# Substitutions at the interface of a minibinder and a DUF2288 protein

A helical tyrosine lies at the centre of the site on the target, a DUF2288 domain-containing protein, beside nonpolar strand residues and a rim of charged side chains. The binder is an 85-residue minibinder. All structures and binding outcomes here are computed, with no affinity measurement behind them.

Target sequence: MSSPQSPEEIKAKLNLETSRIHWHELQTYYARGQVVRVAPELDLLNVAAQLAADNKAQFEHWMSGGQVGEVAPDLARAWYDRNAELWAVVIAPWVLVQDRSGERLH

Starting binder sequence: SSDEELVEEVIELIQELEPAYLTKRLRLRKAGGSEEGRKKAEEKFRKKKRELIFKMLYAIERISSPELREAVLSYVKRILRRIEQ

Predicted complex (target, then binder):
Amino acid sequence: MSSPQSPEEIKAKLNLETSRIHWHELQTYYARGQVVRVAPELDLLNVAAQLAADNKAQFEHWMSGGQVGEVAPDLARAWYDRNAELWAVVIAPWVLVQDRSGERLH
Amino acid sequence: SSDEELVEEVIELIQELEPAYLTKRLRLRKAGGSEEGRKKAEEKFRKKKRELIFKMLYAIERISSPELREAVLSYVKRILRRIEQ
């Protein structure tokens, strides 16, 4: 039985596979409905960690508040037109993306 | 139905496999040209790919209809060829 990882350890591991990527590179995933938008006020790594932990209650809370959800067609088009550069991390089958164009990430 | 469930399992594994290539790409970008980071990203990807392919083949082997088994196997081979291009 493996020891449970601390939240900090989980986020550190996810950080190693979190990077910037352009929206044009994500079109296949978007077409399949695999892309999840994360609002800029949320900590992307924390959201990814909660998804990996299958924290349904937390996700229902974020979704009801509009902070996590699908990429609406109008937003997808806007991102496509400027080929937005987004932070991304994969919790399979999902691709979490965050547009922080006006902010800096760690 | 057992065959239907096995096909759905293969489809779900494909949905894990394609994002695994994206995870590899994100790891490589995070590594920024570091040789150690690149090798680690490749090793993690090879391990994940082997795991997923094994699970796919195991599920396909258990499909009772020979025609469906061959069709699903052909589909998986086509996907793998496409992804590796």

The binder meets the target mainly through helix 1, with binder L22 resting against that tyrosine, target Y29. Each design is compared with the parent, the best design up to that point. Substitutions always refer to the binder, and a parent stays in place unless a replacement is stated.

## The middle of helix 1 and its neighbours

The first design, E16D with R27E, is predicted to diminish binding sharply. In the parent, binder E16 touches target A92, and binder R27 lies against target E17 in a salt bridge. The variant yields no reliable pose. Glutamate at position 27 would turn attraction into repulsion, a plausible cause, although the shortening at position 16 is not tested separately.

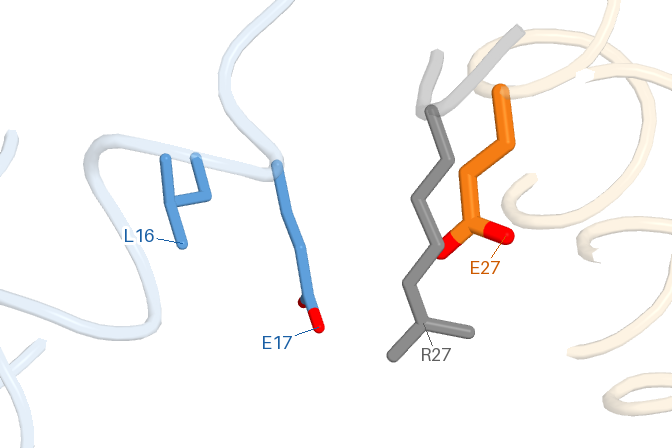
R27E near target L16 and E17, with the old side chain in gray, the new one in orange and target residues in blue. Dashes in these pictures mark polar contacts in a single prediction; the description keeps to bonds found in a majority of the models.

For Q15R with L22M, the predicted effect is strongly negative. Binder Q15 only grazes target Q34 and P93, whereas binder L22 sits among target L26, Y29, V90 and V95. No dependable complex is modelled for the variant. Flexible methionine may fill this pocket less well than leucine, and the new arginine may be repelled by target R32; either could be responsible.

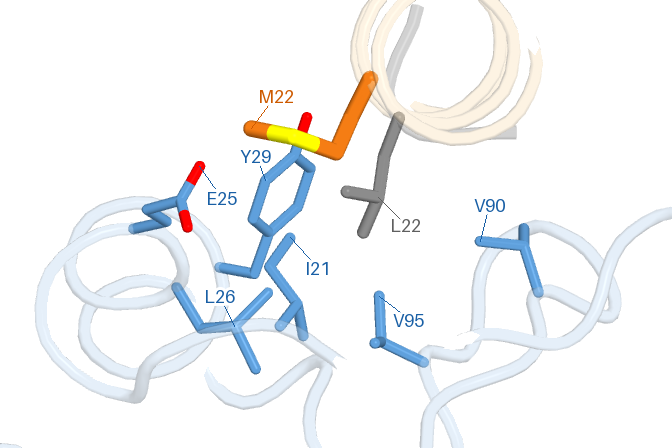
L22M laid onto the parent's pose, with target L26, Y29, V90 and V95 among the residues drawn.

Predicted affinity is far lower with L22I and R27K, and the binder's placement becomes uncertain. Both substitutions look conservative. However, isoleucine branches closer to the backbone than leucine and would present a different shape to the pocket by target Y29. Lysine keeps the positive charge facing target E17 but lacks arginine's broad hydrogen-bonding group. Their individual effects are unresolved.

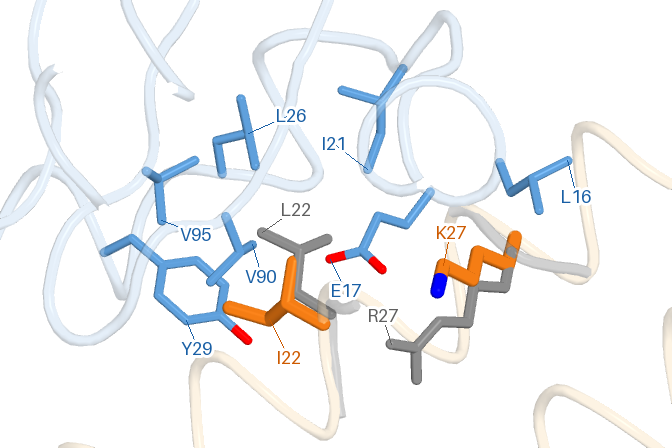
L22I and R27K superimposed on the parent's pose, near target E17, L26, Y29, V90 and V95.

Combining E18N and L22F is predicted to diminish binding greatly. Binder E18 originally forms a salt bridge with target R32 and a backbone hydrogen bond with target Y29. Neutral asparagine cannot keep the charge pair, and phenylalanine may crowd the space that leucine occupies. Without a credible pose for the variant, both explanations remain inferences.

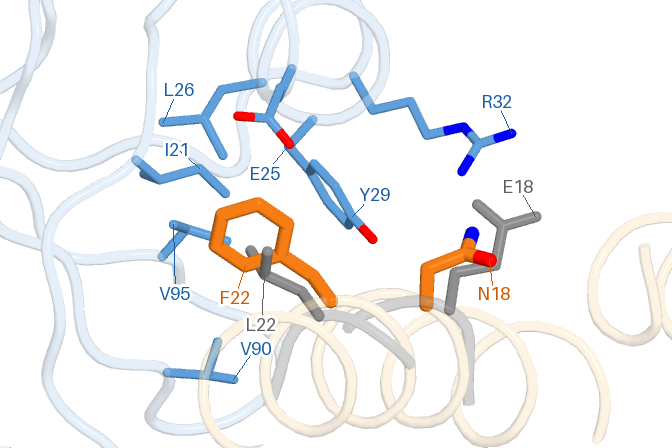
L22F and E18N placed on the parent's pose, near target Y29, R32, V90 and V95.

## The flanks at target R32 and E25

Q15D together with P19A is predicted to boost binding. Where glutamine made only glancing contact, binder D15 forms a salt bridge with target R32 and rests against target Q34, with a backbone hydrogen bond there too. Binder P19 lay against target Y29 and P93, while A19 meets A92 and P93. Alanine also restores the backbone NH that proline lacks, which may steady helix 1.

Elsewhere, binder E18 loses its salt bridge to target R32, binder L26 leaves target S19, and binder R82 no longer sits close to the like-charged R32. Neither substitution can take sole credit. Both are carried forward in the new parent.

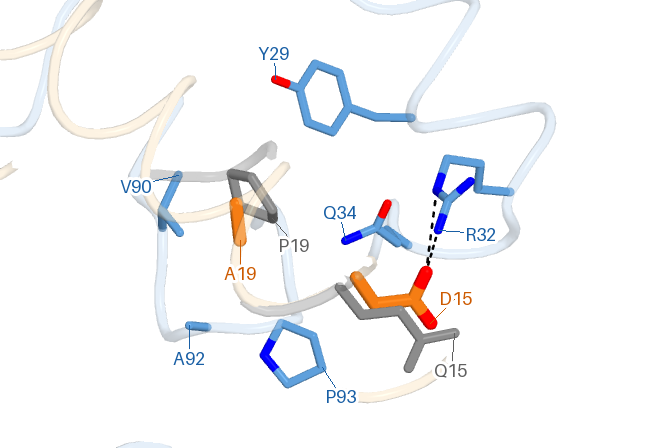
P19A and Q15D with target Y29, R32, Q34, V90, A92 and P93.

With D15L and E16D, predicted affinity is essentially unchanged. Binder L15 gives up the salt bridge but lies against target R32 and Q34 and keeps the backbone hydrogen bond. Position 16 remains peripheral, with glutamate skimming target P93 and aspartate skimming A92 and P93. Binder E18 regains its salt bridge to target R32, which may compensate, even as binder R82 moves back toward that positive charge.

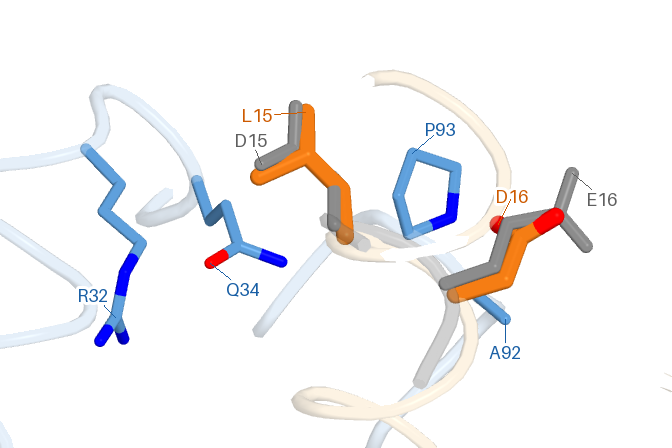
D15L and E16D beside target R32, Q34, A92 and P93.

R25E alone has a strongly negative predicted effect. The parent's R25 forms a salt bridge with target E25, and the substitution leaves no trustworthy pose. Two carboxylates would now face each other, so lost attraction and added repulsion probably both contribute.

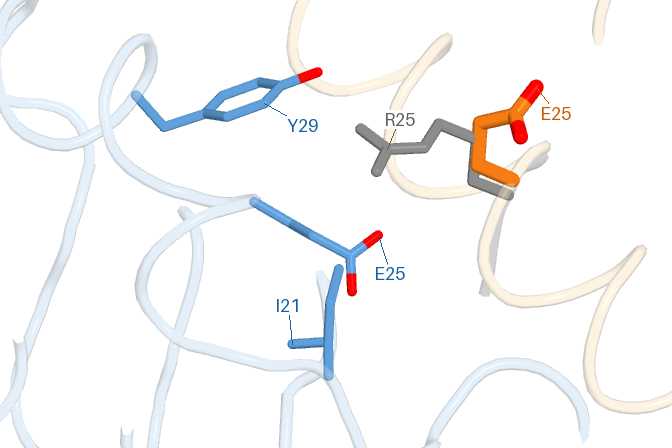
R25E overlaid on the parent's pose, with target I21, E25 and Y29.

D15Y makes no appreciable difference to predicted binding. Tyrosine lies against target R32 and Q34 but lacks aspartate's salt bridge and the backbone hydrogen bond. Binder E18 again pairs with target R32, and binder L26 returns to target S19. The arginine appears able to take its acidic partner from either position 15 or 18.

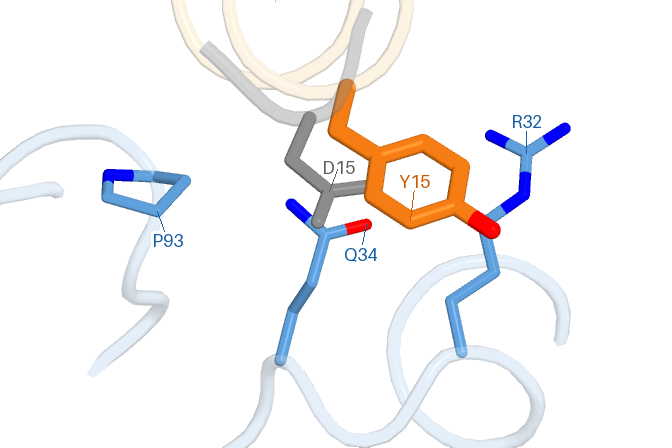
D15Y next to target R32, Q34 and P93.

Predicted affinity is lower for R29Q. Binder R29 hydrogen-bonds to the backbone of target R20, lies against target I21 and forms a salt bridge with target E25. Glutamine retains the R20 bond and adds one to target S19, but loses the I21 and E25 contacts. Binder L26 also trades target V89 for S19, and binder K30 no longer rests on target N15. A new hydrogen bond apparently does not make up for arginine's reach and charge.

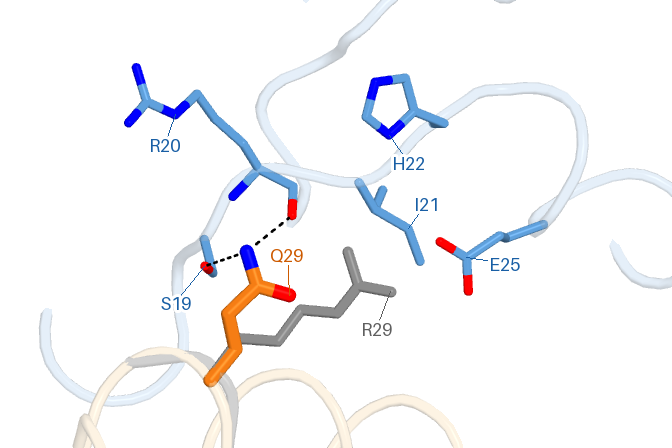
R29Q with target S19, R20, I21, H22 and E25.

## From target T18 to the nonpolar pocket

K30E is predicted to diminish binding severely. The parent's K30 lies along target N15 and L16 and hydrogen-bonds to the backbone of target T18. No convincing complex emerges with glutamate. Lysine can donate a hydrogen bond to a backbone carbonyl, which a carboxylate cannot, and a negative charge may also be unwelcome near target E17.

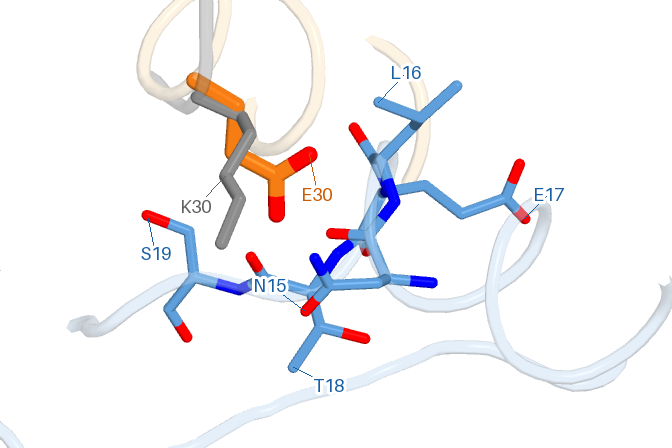
K30E set onto the parent's pose, alongside target N15, L16, E17, T18 and S19.

For L22A, predicted affinity is much lower, and no pose can be assigned with confidence. A methyl group would leave most of the space among target L26, Y29, V90 and V95 unfilled. This design isolates position 22, unlike the earlier pairs containing methionine, isoleucine or phenylalanine. Taken together, they suggest that the pocket depends on both the size and the shape of leucine.

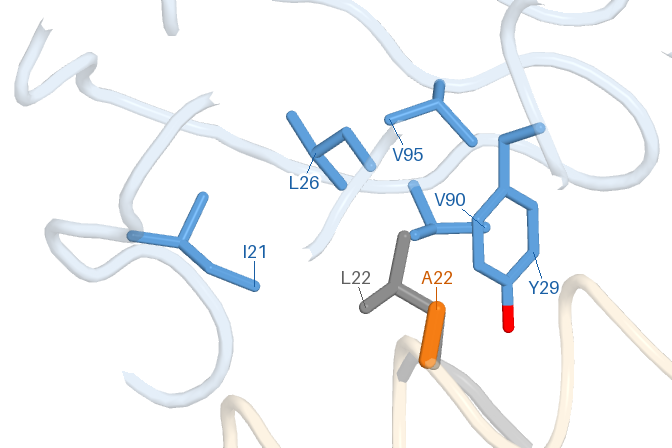
L22A laid over the parent's pose, with target I21, L26, Y29, V90 and V95.

The predicted effect of E16T with R27E is strongly negative, with no well-defined complex. Binder E16 has only marginal contact with target P93, while binder R27 holds the salt bridge to target E17. Both designs containing R27E fare poorly, whereas E16D is tolerated alongside D15L. This points toward the charge reversal, although R27E is never tested alone.

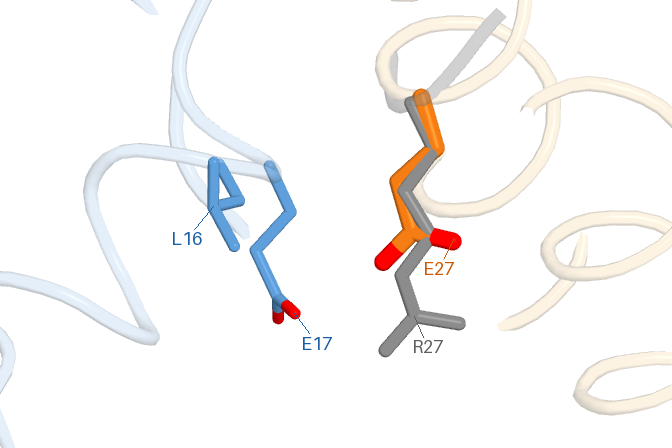
R27E beside target L16 and E17.

## The surface around target R32 and P93

D15N leaves predicted affinity about level. Asparagine keeps the contact and backbone hydrogen bond with target Q34 but loses the salt bridge to target R32. Binder E18 now rests against that arginine, and binder L26 touches target S19. Since neutral residues match aspartate here, the D15 salt bridge seems dispensable. P19A may therefore account for much of the earlier gain, though no design isolates it.

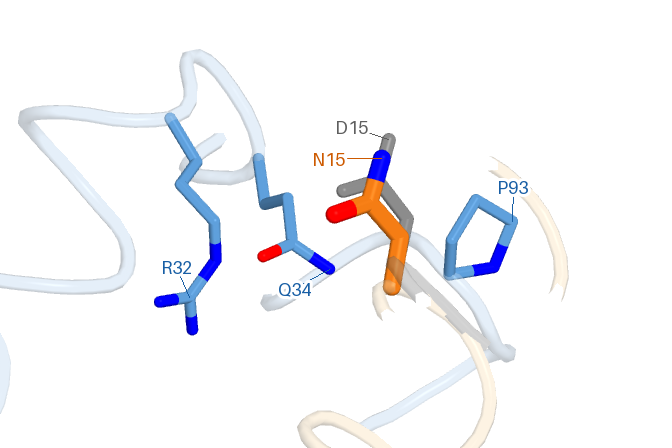
D15N with target R32, Q34 and P93.

E16Y is predicted to boost binding. The parent's glutamate merely brushes target P93, while tyrosine settles against both A92 and P93. These loop residues offer a nonpolar surface with no charge to complement an acid, and aromatic rings often stack well on proline. Better coverage of the loop is the likely reason for the gain. Y16 is carried forward in the new parent.

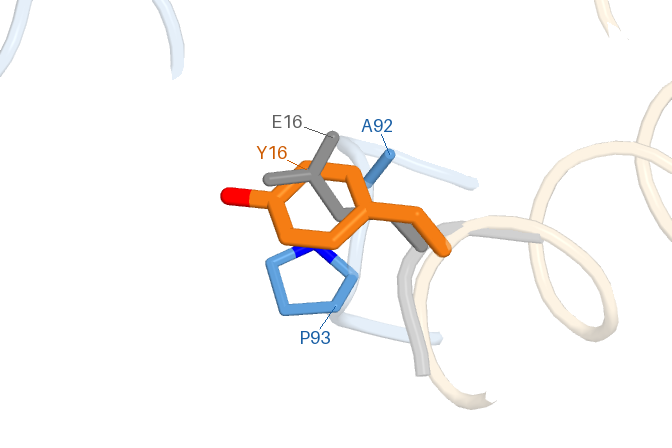
E16Y against target A92 and P93.

With I14M and E18L, the predicted effect is negative. Binder I14 rests against target R32, which methionine scarcely reaches. Binder L18 keeps glutamate's contact and backbone hydrogen bond with target Y29 and also touches R32, while binder I11 gains a backbone hydrogen bond with R32. Farther along the helix, binder L26 loses target V89 and binder K30 loses target N15. The helix may sit less well overall, but the contacts do not show which substitution is responsible.

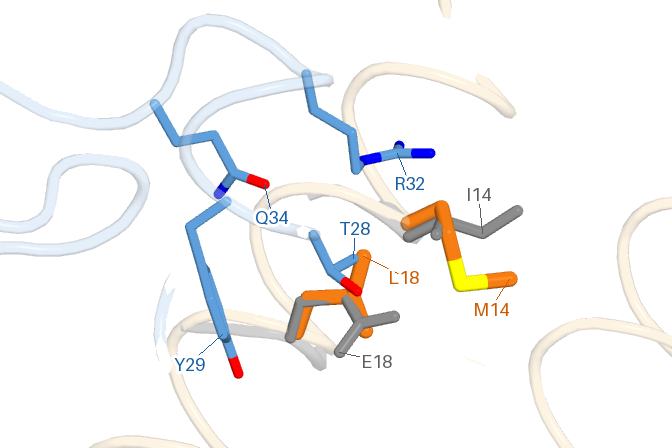
E18L and I14M near target T28, Y29, R32 and Q34.

Y75D, in helix 3, has a neutral predicted effect. Binder Y75 hydrogen-bonds to target R32, whereas the shorter aspartate makes no persistent contact with the target despite its complementary charge. That hydrogen bond seems to contribute little.

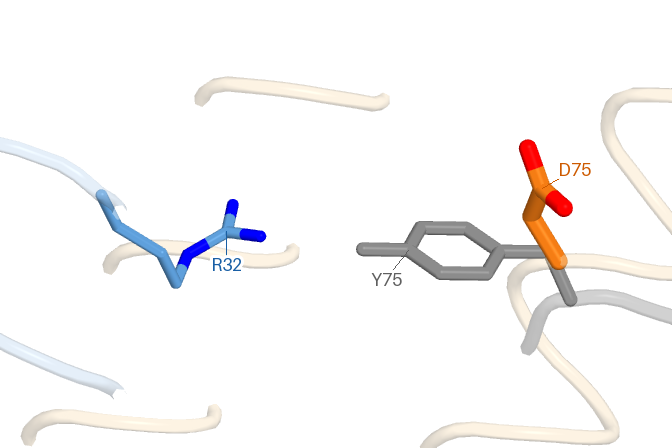
Y75D and target R32.

## The complete interface

The best design carries Q15D, E16Y and P19A. Its interface is modelled with confidence, and its predicted affinity is far higher than that of the starting binder.

Final binder sequence: SSDEELVEEVIELIDYLEAAYLTKRLRLRKAGGSEEGRKKAEEKFRKKKRELIFKMLYAIERISSPELREAVLSYVKRILRRIEQ

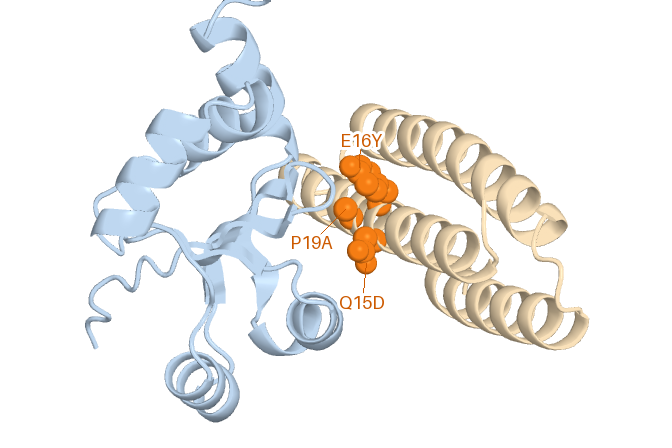
The whole final complex, with the target in pale blue, the binder in pale orange and side chains that differ from the start as orange spheres.

The predictions favor a helix that places leucine at binder position 22, in the pocket formed by target L26, Y29, V90 and V95. Binder L26 extends this nonpolar contact to target I21, A88 and V89, though it is never varied. At the target's A92–P93 loop, they favor tyrosine at position 16 and, with less direct evidence, alanine over proline at position 19.

Long, positive side chains are favored beside this core: binder R25 and R29 for target E25, binder K30 for the backbone at target T18, and probably binder R27 for target E17. Around target R32 there is more latitude, since position 15 accepts acidic, polar or hydrophobic residues and Y75 is replaceable, although I14 and E18 are preferred to the methionine and leucine pair. The changes to avoid are acids at positions 25, 30 and probably 27, glutamine at position 29, and shrinking or, most likely, reshaping the leucine at position 22.